# Antibody variants against an acidic surface of an AraC-type domain

The target was a bacterial protein containing an AraC-type arabinose-binding/dimerisation domain. Its binding site was a largely acidic patch of loops and adjoining strands, and the binder was an antibody Fv.

Target sequence: MPRLIEQPVIVKAAGNKPKQIEEFVGRVNSGDESISIARMVSPGGWVEPAQTPDFREMSVVLKGTLQVETREGICEVKAGQAIVLEPGEWVRYSTPDPDGAEYIAVCTPAFSPETVHRDEES

Starting VH and VL sequences: VH: EVQLVQSGAEVKKPGSSVKVSCKASGGSIRDQRISWVRQAPGQGLEWMGGILFVSDRANYAQKFQGRVTITADESTSTAYMELSSLRSEDTAVYYCARPIITTEPYTIWGQGTLVTVSS VL: NFMLTQPHSVSESPGKTVTISCTRSSGKILRHRVYWYQQRPGSAPTTVIYRDDKRPSGVPDRFSGSIDSSSNSASLTISGLKTEDEADYYCQSYDQREDDRVFGGGTKLTVL

Folding the sequences together gives this model.
Amino acid sequence: MPRLIEQPVIVKAAGNKPKQIEEFVGRVNSGDESISIARMVSPGGWVEPAQTPDFREMSVVLKGTLQVETREGICEVKAGQAIVLEPGEWVRYSTPDPDGAEYIAVCTPAFSPETVHRDEES
Amino acid sequence: EVQLVQSGAEVKKPGSSVKVSCKASGGSIRDQRISWVRQAPGQGLEWMGGILFVSDRANYAQKFQGRVTITADESTSTAYMELSSLRSEDTAVYYCARPIITTEPYTIWGQGTLVTVSS
Amino acid sequence: NFMLTQPHSVSESPGKTVTISCTRSSGKILRHRVYWYQQRPGSAPTTVIYRDDKRPSGVPDRFSGSIDSSSNSASLTISGLKTEDEADYYCQSYDQREDDRVFGGGTKLTVL
């Protein structure tokens, strides 16, 4: 039987500015541990601490630009594009455009605070 | 296509400093990381450190911490590596390099700069 | 810190296949990415493999990279060996958290 997720749960975001994270599927809303799916609505100028997650994270950008800094440099992910970060990759996400960004983030296994491994907050 | 062109060979005395430049041309490198790698005669490659141009944030190999300074000038698309308190074992060819990134899948190494440290 | 161990030298005949290994001493090699560089005498290195198994533009498909998680090692495989492949080969990996980058000791490939 299919399961309808009628509404997301709001999860607190890290970073220098408030950001809306709507978890539809994952540990908090649906109890799923194998995958999480969240809609991110980030304001312009948002930057979060770098992280070295144990999970794979896939982001598809619906609107605006997601800036992805890795040890190799910066990759800009525009609307209609997606990026895949493998487990263990160091990454710092930001949305520098004044209009911010809207994107879907999918993690496998599901996101958790214990596996995200963020650097110390400034 | 981006190319990395380094400054010319140098002969230095022990205890002095050397500053090698690495100029990028033919494209933008502002979102790129530039690494510095050296190779002593008959030896392998050794990573010294790197810098992300747009942020001017440098990081260094532990062996060189305190002796190496890596800087970038985005307006001239030039990276610099300065190595202080030179010793004879610092005689090497010094390379700058841009690693391949997913959006630009081609390799870029500078031509190398020979630094000879002798009295 | 970690080390990357390569054989000092390998040799093989033209047309054959050679494999060069690169073993990481600590931390999971799969998590930290492996690059392979070719260096001919008197020349700057060039990248032949990036991010474990990907080839830059212009590198022939007879060059391939792979990871073996069980032995915590990477391999560079060159098939259809040509005399121009005679060079020194270096692997490199990162420590993602520390941004510490390490080269292997290098492998001299001789084509007999």

Residues are numbered sequentially along each chain, and those of the binder are marked VH or VL. The site centred on the target's T70–G73 loop, flanked by E69 and I74, with further loops at T52–D54 and E86–W90. Initially, VH lay against target E69, E72 and I74, while VL surrounded target R71 and reached the neighbouring loops. All structures and effects reported here were predicted by a model and, although plausible, remain unverified by experiment.

## 1. VL R97→E

The edit VL R97→E was expected to hurt binding severely relative to the starting design. This CDR-L3 arginine had rested against target T52 and formed a backbone hydrogen bond with target R71. With glutamate, no reliable complex was obtained, perhaps because a negative charge was poorly suited to the acidic surroundings. Arginine was retained.

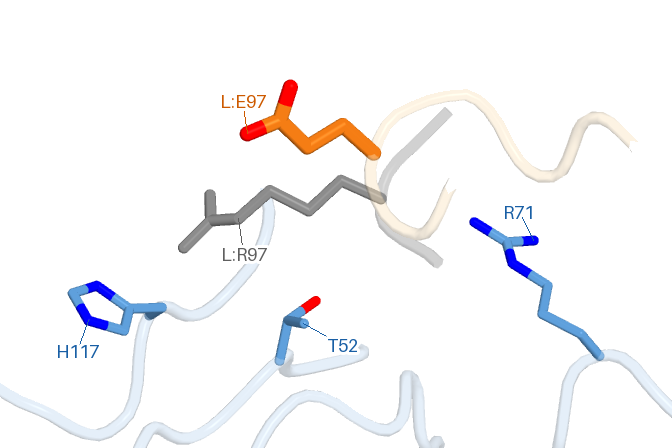
VL R97→E laid onto the earlier pose near target T52, R71 and H117, with the old side chain gray, the new one orange and target residues blue. Only one of the repeated predictions is pictured each time, with dashes for its possible hydrogen bonds; some don't hold up in repeat predictions, and the text doesn't count them.

## 2. VL Y35→R

In CDR-L1, VL Y35→R was expected to hurt greatly, and the starting design stood. The tyrosine had hydrogen-bonded to target E72. Although arginine can pair with glutamate, this design could not be placed with confidence, suggesting that complementary charge did not make up for a change in shape.

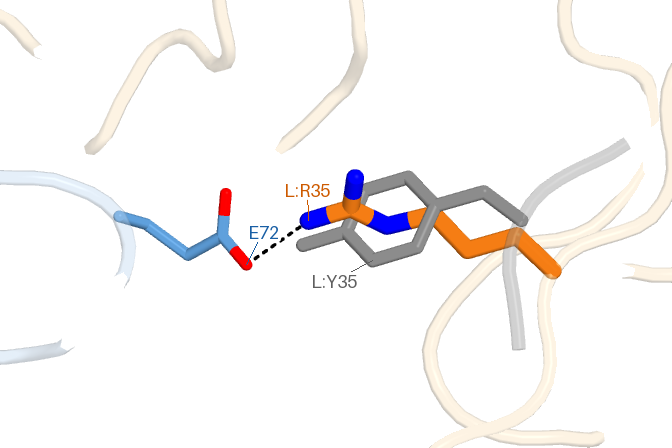
VL Y35→R beside target E72.

## 3. VH R33→Y

VH R33→Y was expected to help and was carried forward. The CDR-H1 arginine had only grazed target R71 and E72, whereas tyrosine packed against E72. A glutamate offers methylene groups as well as charge, and a broad ring probably covered that surface better than a flexible arginine.

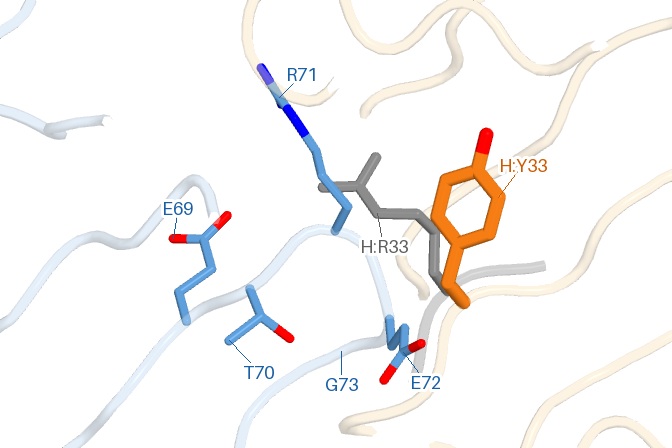
VH R33→Y beside target residues E69 to G73.

## 4. VH Y33→D

At the same position, VH Y33→D was expected to hurt badly compared with the best design so far. Removing the ring that lay on target E72 left no dependable binding pose. Aspartate plausibly both reduced the packing surface and repelled the glutamate, and tyrosine was kept.

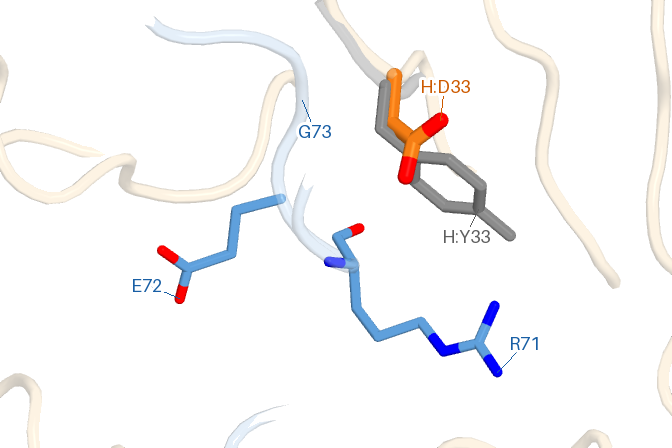
VH Y33→D laid onto the earlier pose near target R71, E72 and G73.

## 5. VL Q96→G

The CDR-L3 edit VL Q96→G was expected to hurt substantially and was discarded. Glutamine had linked two target loops, making a backbone hydrogen bond to R71 while lying against G88 and E89 and hydrogen-bonding to the W90 backbone. The glycine design had no well-defined placement, which may have reflected lost side-chain contacts, a more flexible CDR, or both.

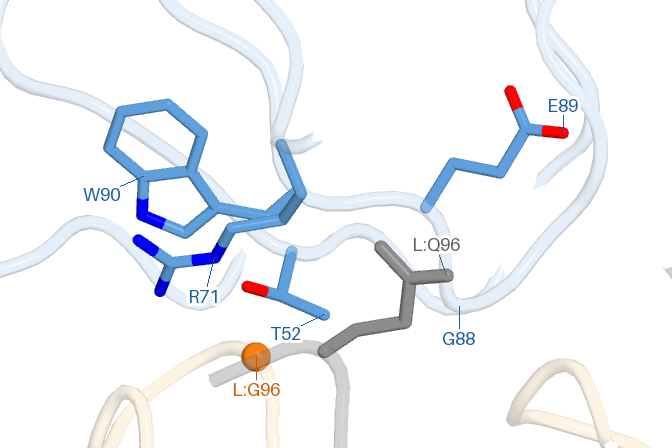
VL Q96→G among target T52, R71, G88, E89 and W90.

## 6. VH D31→N

VH D31→N, in CDR-H1, was expected to help, and it joined the best design so far. Both residues packed against target I74 and shared a backbone-to-backbone hydrogen bond with it, but aspartate also placed a negative charge near target E76. The similarly sized, neutral amide apparently relieved that repulsion while preserving the fit.

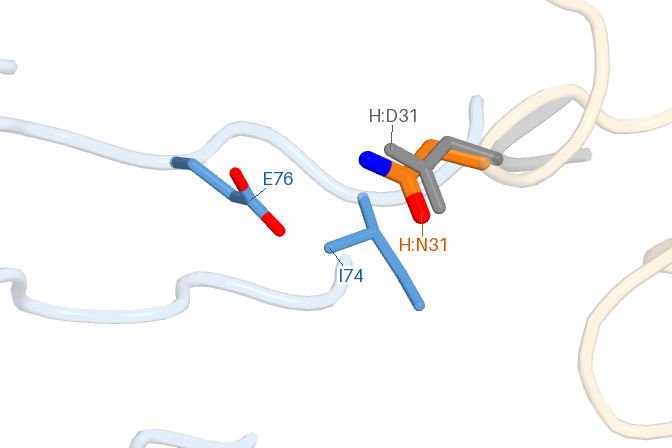
VH D31→N beside target I74 and E76.

## 7. VL R51→L

Little change in binding was expected from VL R51→L, which was not adopted. The CDR-L2 arginine had formed salt bridges with target E72 and E89, while leucine made no persistent contact. Those bridges may have offered little net benefit, since pairing charges also requires stripping water from them.

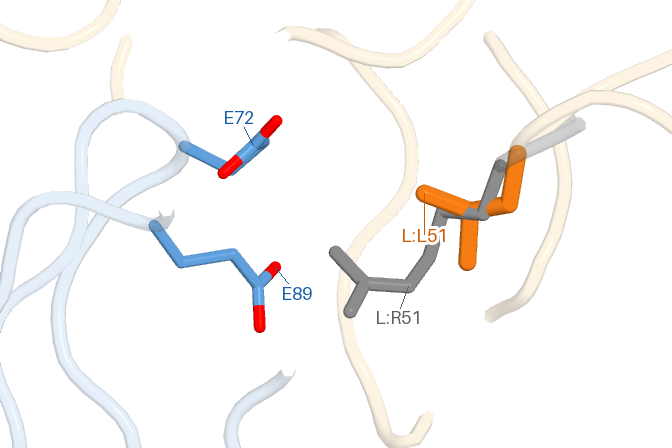
VL R51→L near target E72 and E89.

## 8. VL R33→H

VL R33→H was expected neither to help nor to hurt, so arginine remained in CDR-L1. Its salt bridge with target E89 gave way to a hydrogen bond and packing between histidine and the same glutamate. The two arrangements appeared to be of similar value.

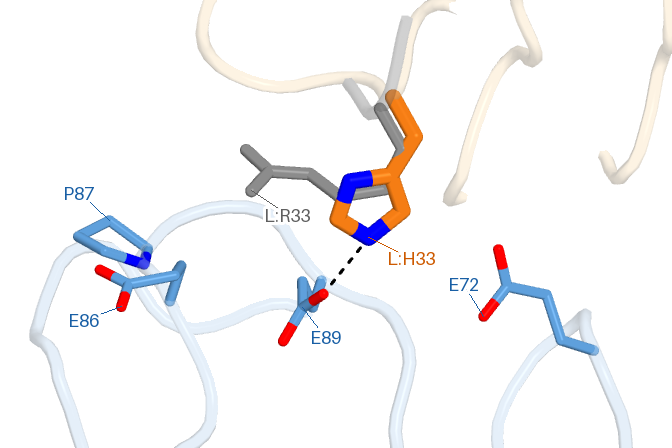
VL R33→H near target E72, E86, P87 and E89.

## 9. VH L52→Y

In CDR-H2, VH L52→Y was expected to hurt severely, and leucine stayed. It had nestled against target E69 and I74, whereas tyrosine merely brushed E69, T70, R71 and G73. VH V54 now touched target I74, but VH R57 approached the like charge of target R71, and VL R31 lost its contact with target G88. The larger ring seemingly fitted poorly and disturbed both chains' contacts.

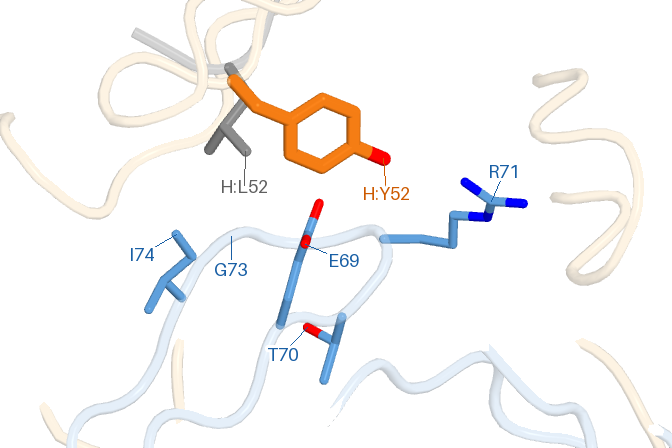
VH L52→Y beside target E69, T70, R71, G73 and I74.

## 10. VH S55→R

The edit VH S55→R was expected to help and entered the best design so far. Serine at this CDR-H2 position had made no lasting contact, but arginine formed a salt bridge with target E69. Its length and positive charge probably allowed it to engage a carboxylate beyond the reach of serine.

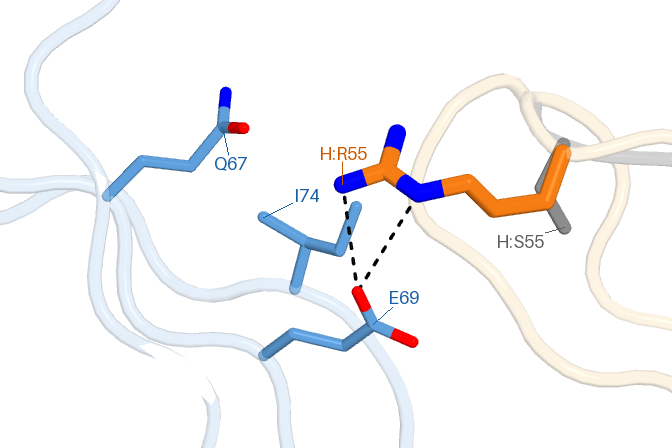
VH S55→R near target Q67, E69 and I74.

## 11. VL R97→F

VL R97→F was expected to hurt greatly and was set aside. In the best design so far, arginine packed against and hydrogen-bonded to target T52, made the backbone hydrogen bond to R71, and paired with target D119. Phenylalanine preserved only the T52 packing. VL R33 gained a salt bridge to target E89, but VL R31 and Y94 lost packing with target G88 and R71, respectively. Taken with the glutamate design, this suggested a need for arginine's charge and hydrogen bonding that bulk alone could not meet.

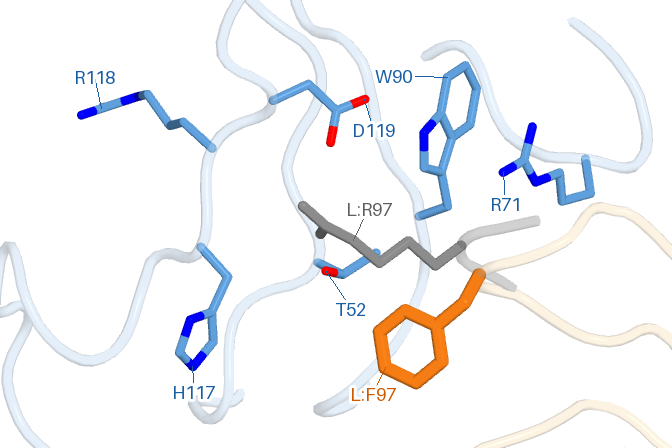
VL R97→F among target T52, R71, W90 and H117 to D119.

## 12. VL R31→Y

Binding was expected to stay much the same with VL R31→Y, and the edit was not kept. The CDR-L1 arginine had made a salt bridge to target D54 and touched G88. Tyrosine instead lay against target P87 and G88, while VL R33 gained a hydrogen bond to the P87 backbone. These contacts may have offset the missing charge pair.

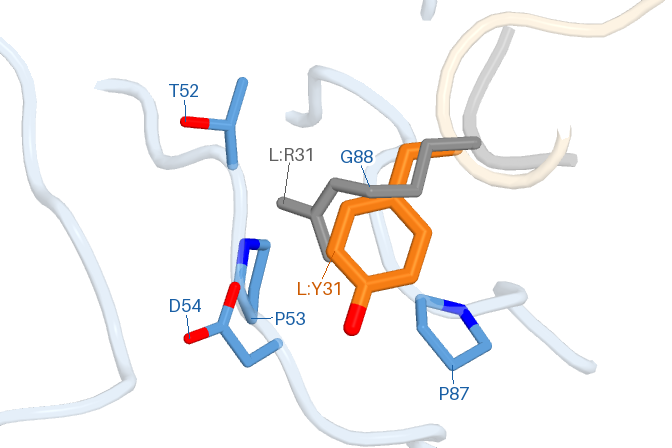
VL R31→Y near target T52, P53, D54, P87 and G88.

## 13. VL R51→H

VL R51→H was expected to help and was carried forward. Histidine gave up arginine's salt bridges with target E72 and E89 and only skimmed E86 and E89. Elsewhere, VL R31 gained a hydrogen bond to the target T52 backbone, and VL R33 gained one to the target P87 backbone along with packing against E86. Hydrogen bonds from VL Y35 to target E72 and from VL R97 to target T52 disappeared, as did packing between VL Y94 and target R71. These mixed changes did not clearly explain the gain, particularly as leucine had removed the same bridges without benefit.

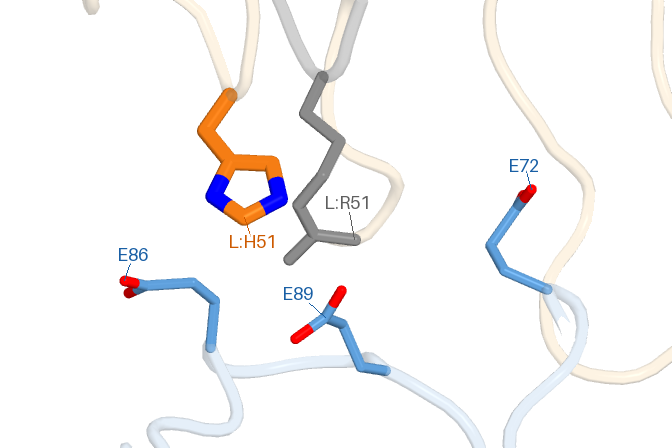
VL R51→H near target E72, E86 and E89.

## 14. VH R57→H

The CDR-H2 edit VH R57→H was expected to hurt, so arginine was retained. It had paired with target E69 despite lying near the positive target R92, whereas histidine held no stable contact. VL contacts also shifted: Y35 and H51 hydrogen-bonded to target E72, VL R33 exchanged its contacts with target E86 and P87 for an E89 salt bridge, and VL R31 released the target T52 backbone. Loss of the E69 bridge was a plausible cause, though these shifts may have contributed.

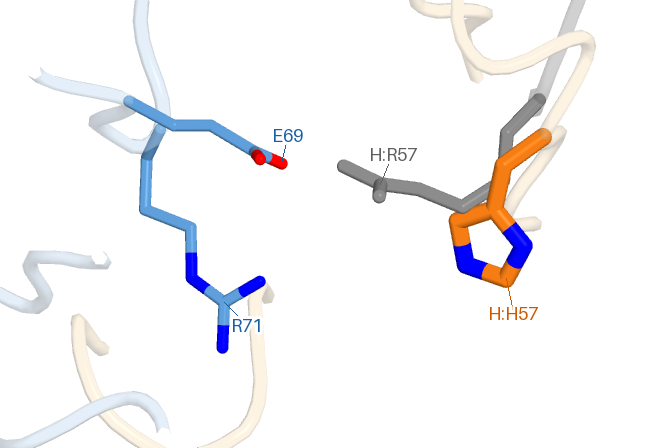
VH R57→H near target E69 and R71.

## 15. VL R33→G

No appreciable effect was expected from VL R33→G, and the best design so far was unchanged. Arginine had lain against target E86 and E89 and hydrogen-bonded to the P87 backbone, none of which glycine maintained. VL R31 also lost its bond to the target T52 backbone, but VL H51 settled against target E86 and VL R101 formed a salt bridge with target E72. Together with the histidine design, this suggested that the VL R33 side chain was dispensable.

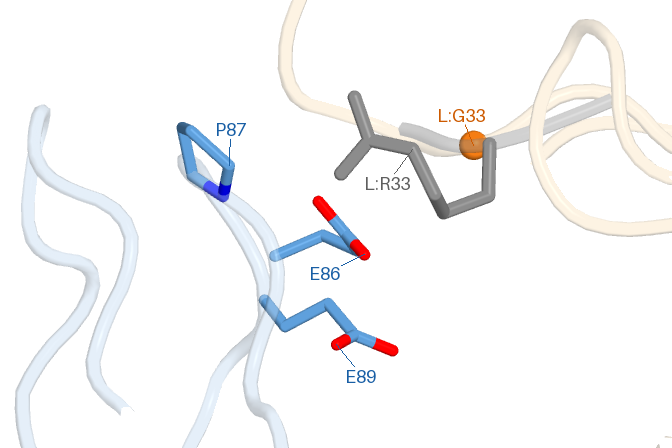
VL R33→G beside target E86, P87 and E89.

## The resulting design and the target's preferences

The best design overall combined VH D31→N/R33→Y/S55→R with VL R51→H. Together, these edits were expected to help greatly relative to the start, and the interface was modelled with confidence.

Final VH and VL sequences: VH: EVQLVQSGAEVKKPGSSVKVSCKASGGSIRNQYISWVRQAPGQGLEWMGGILFVRDRANYAQKFQGRVTITADESTSTAYMELSSLRSEDTAVYYCARPIITTEPYTIWGQGTLVTVSS VL: NFMLTQPHSVSESPGKTVTISCTRSSGKILRHRVYWYQQRPGSAPTTVIYHDDKRPSGVPDRFSGSIDSSSNSASLTISGLKTEDEADYYCQSYDQREDDRVFGGGTKLTVL

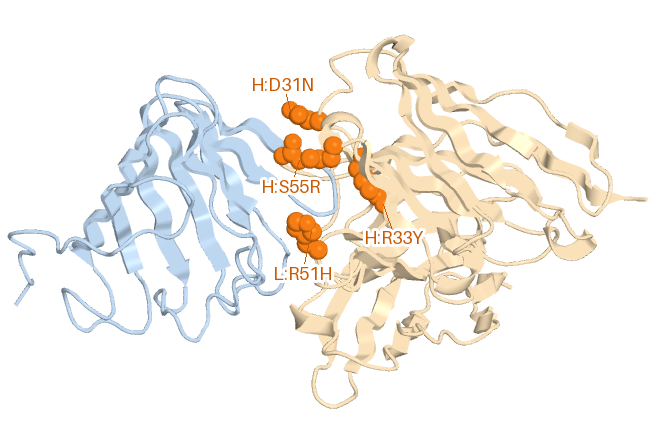
The whole final complex, with the target pale blue, the binder pale orange and side chains that differ from the start as orange spheres.

The predictions favored a binder that held the target's R71–E72 loop with both chains. In VL, Q96, R97, D99 and R101 converged on target R71, with glutamine preferred at VL 96 and arginine at VL 97. Tyrosine was preferred to arginine at VL 35, even though its hydrogen bond did not persist. In VH, the preferences were an aromatic ring at 33 against target E72, a neutral amide at 31 and a compact leucine at 52 against target I74, and long, positive side chains at 55 and 57 to reach target E69.

Positive charge was not favored everywhere on this acidic site: VL 31 and 33 tolerated its removal, and histidine outperformed both arginine and leucine at VL 51. The predictions argued against acidic residues at VH 31, VH 33 and VL 97, against bulky rings at VH 52 and VL 97, and against removing the side chain of VL Q96.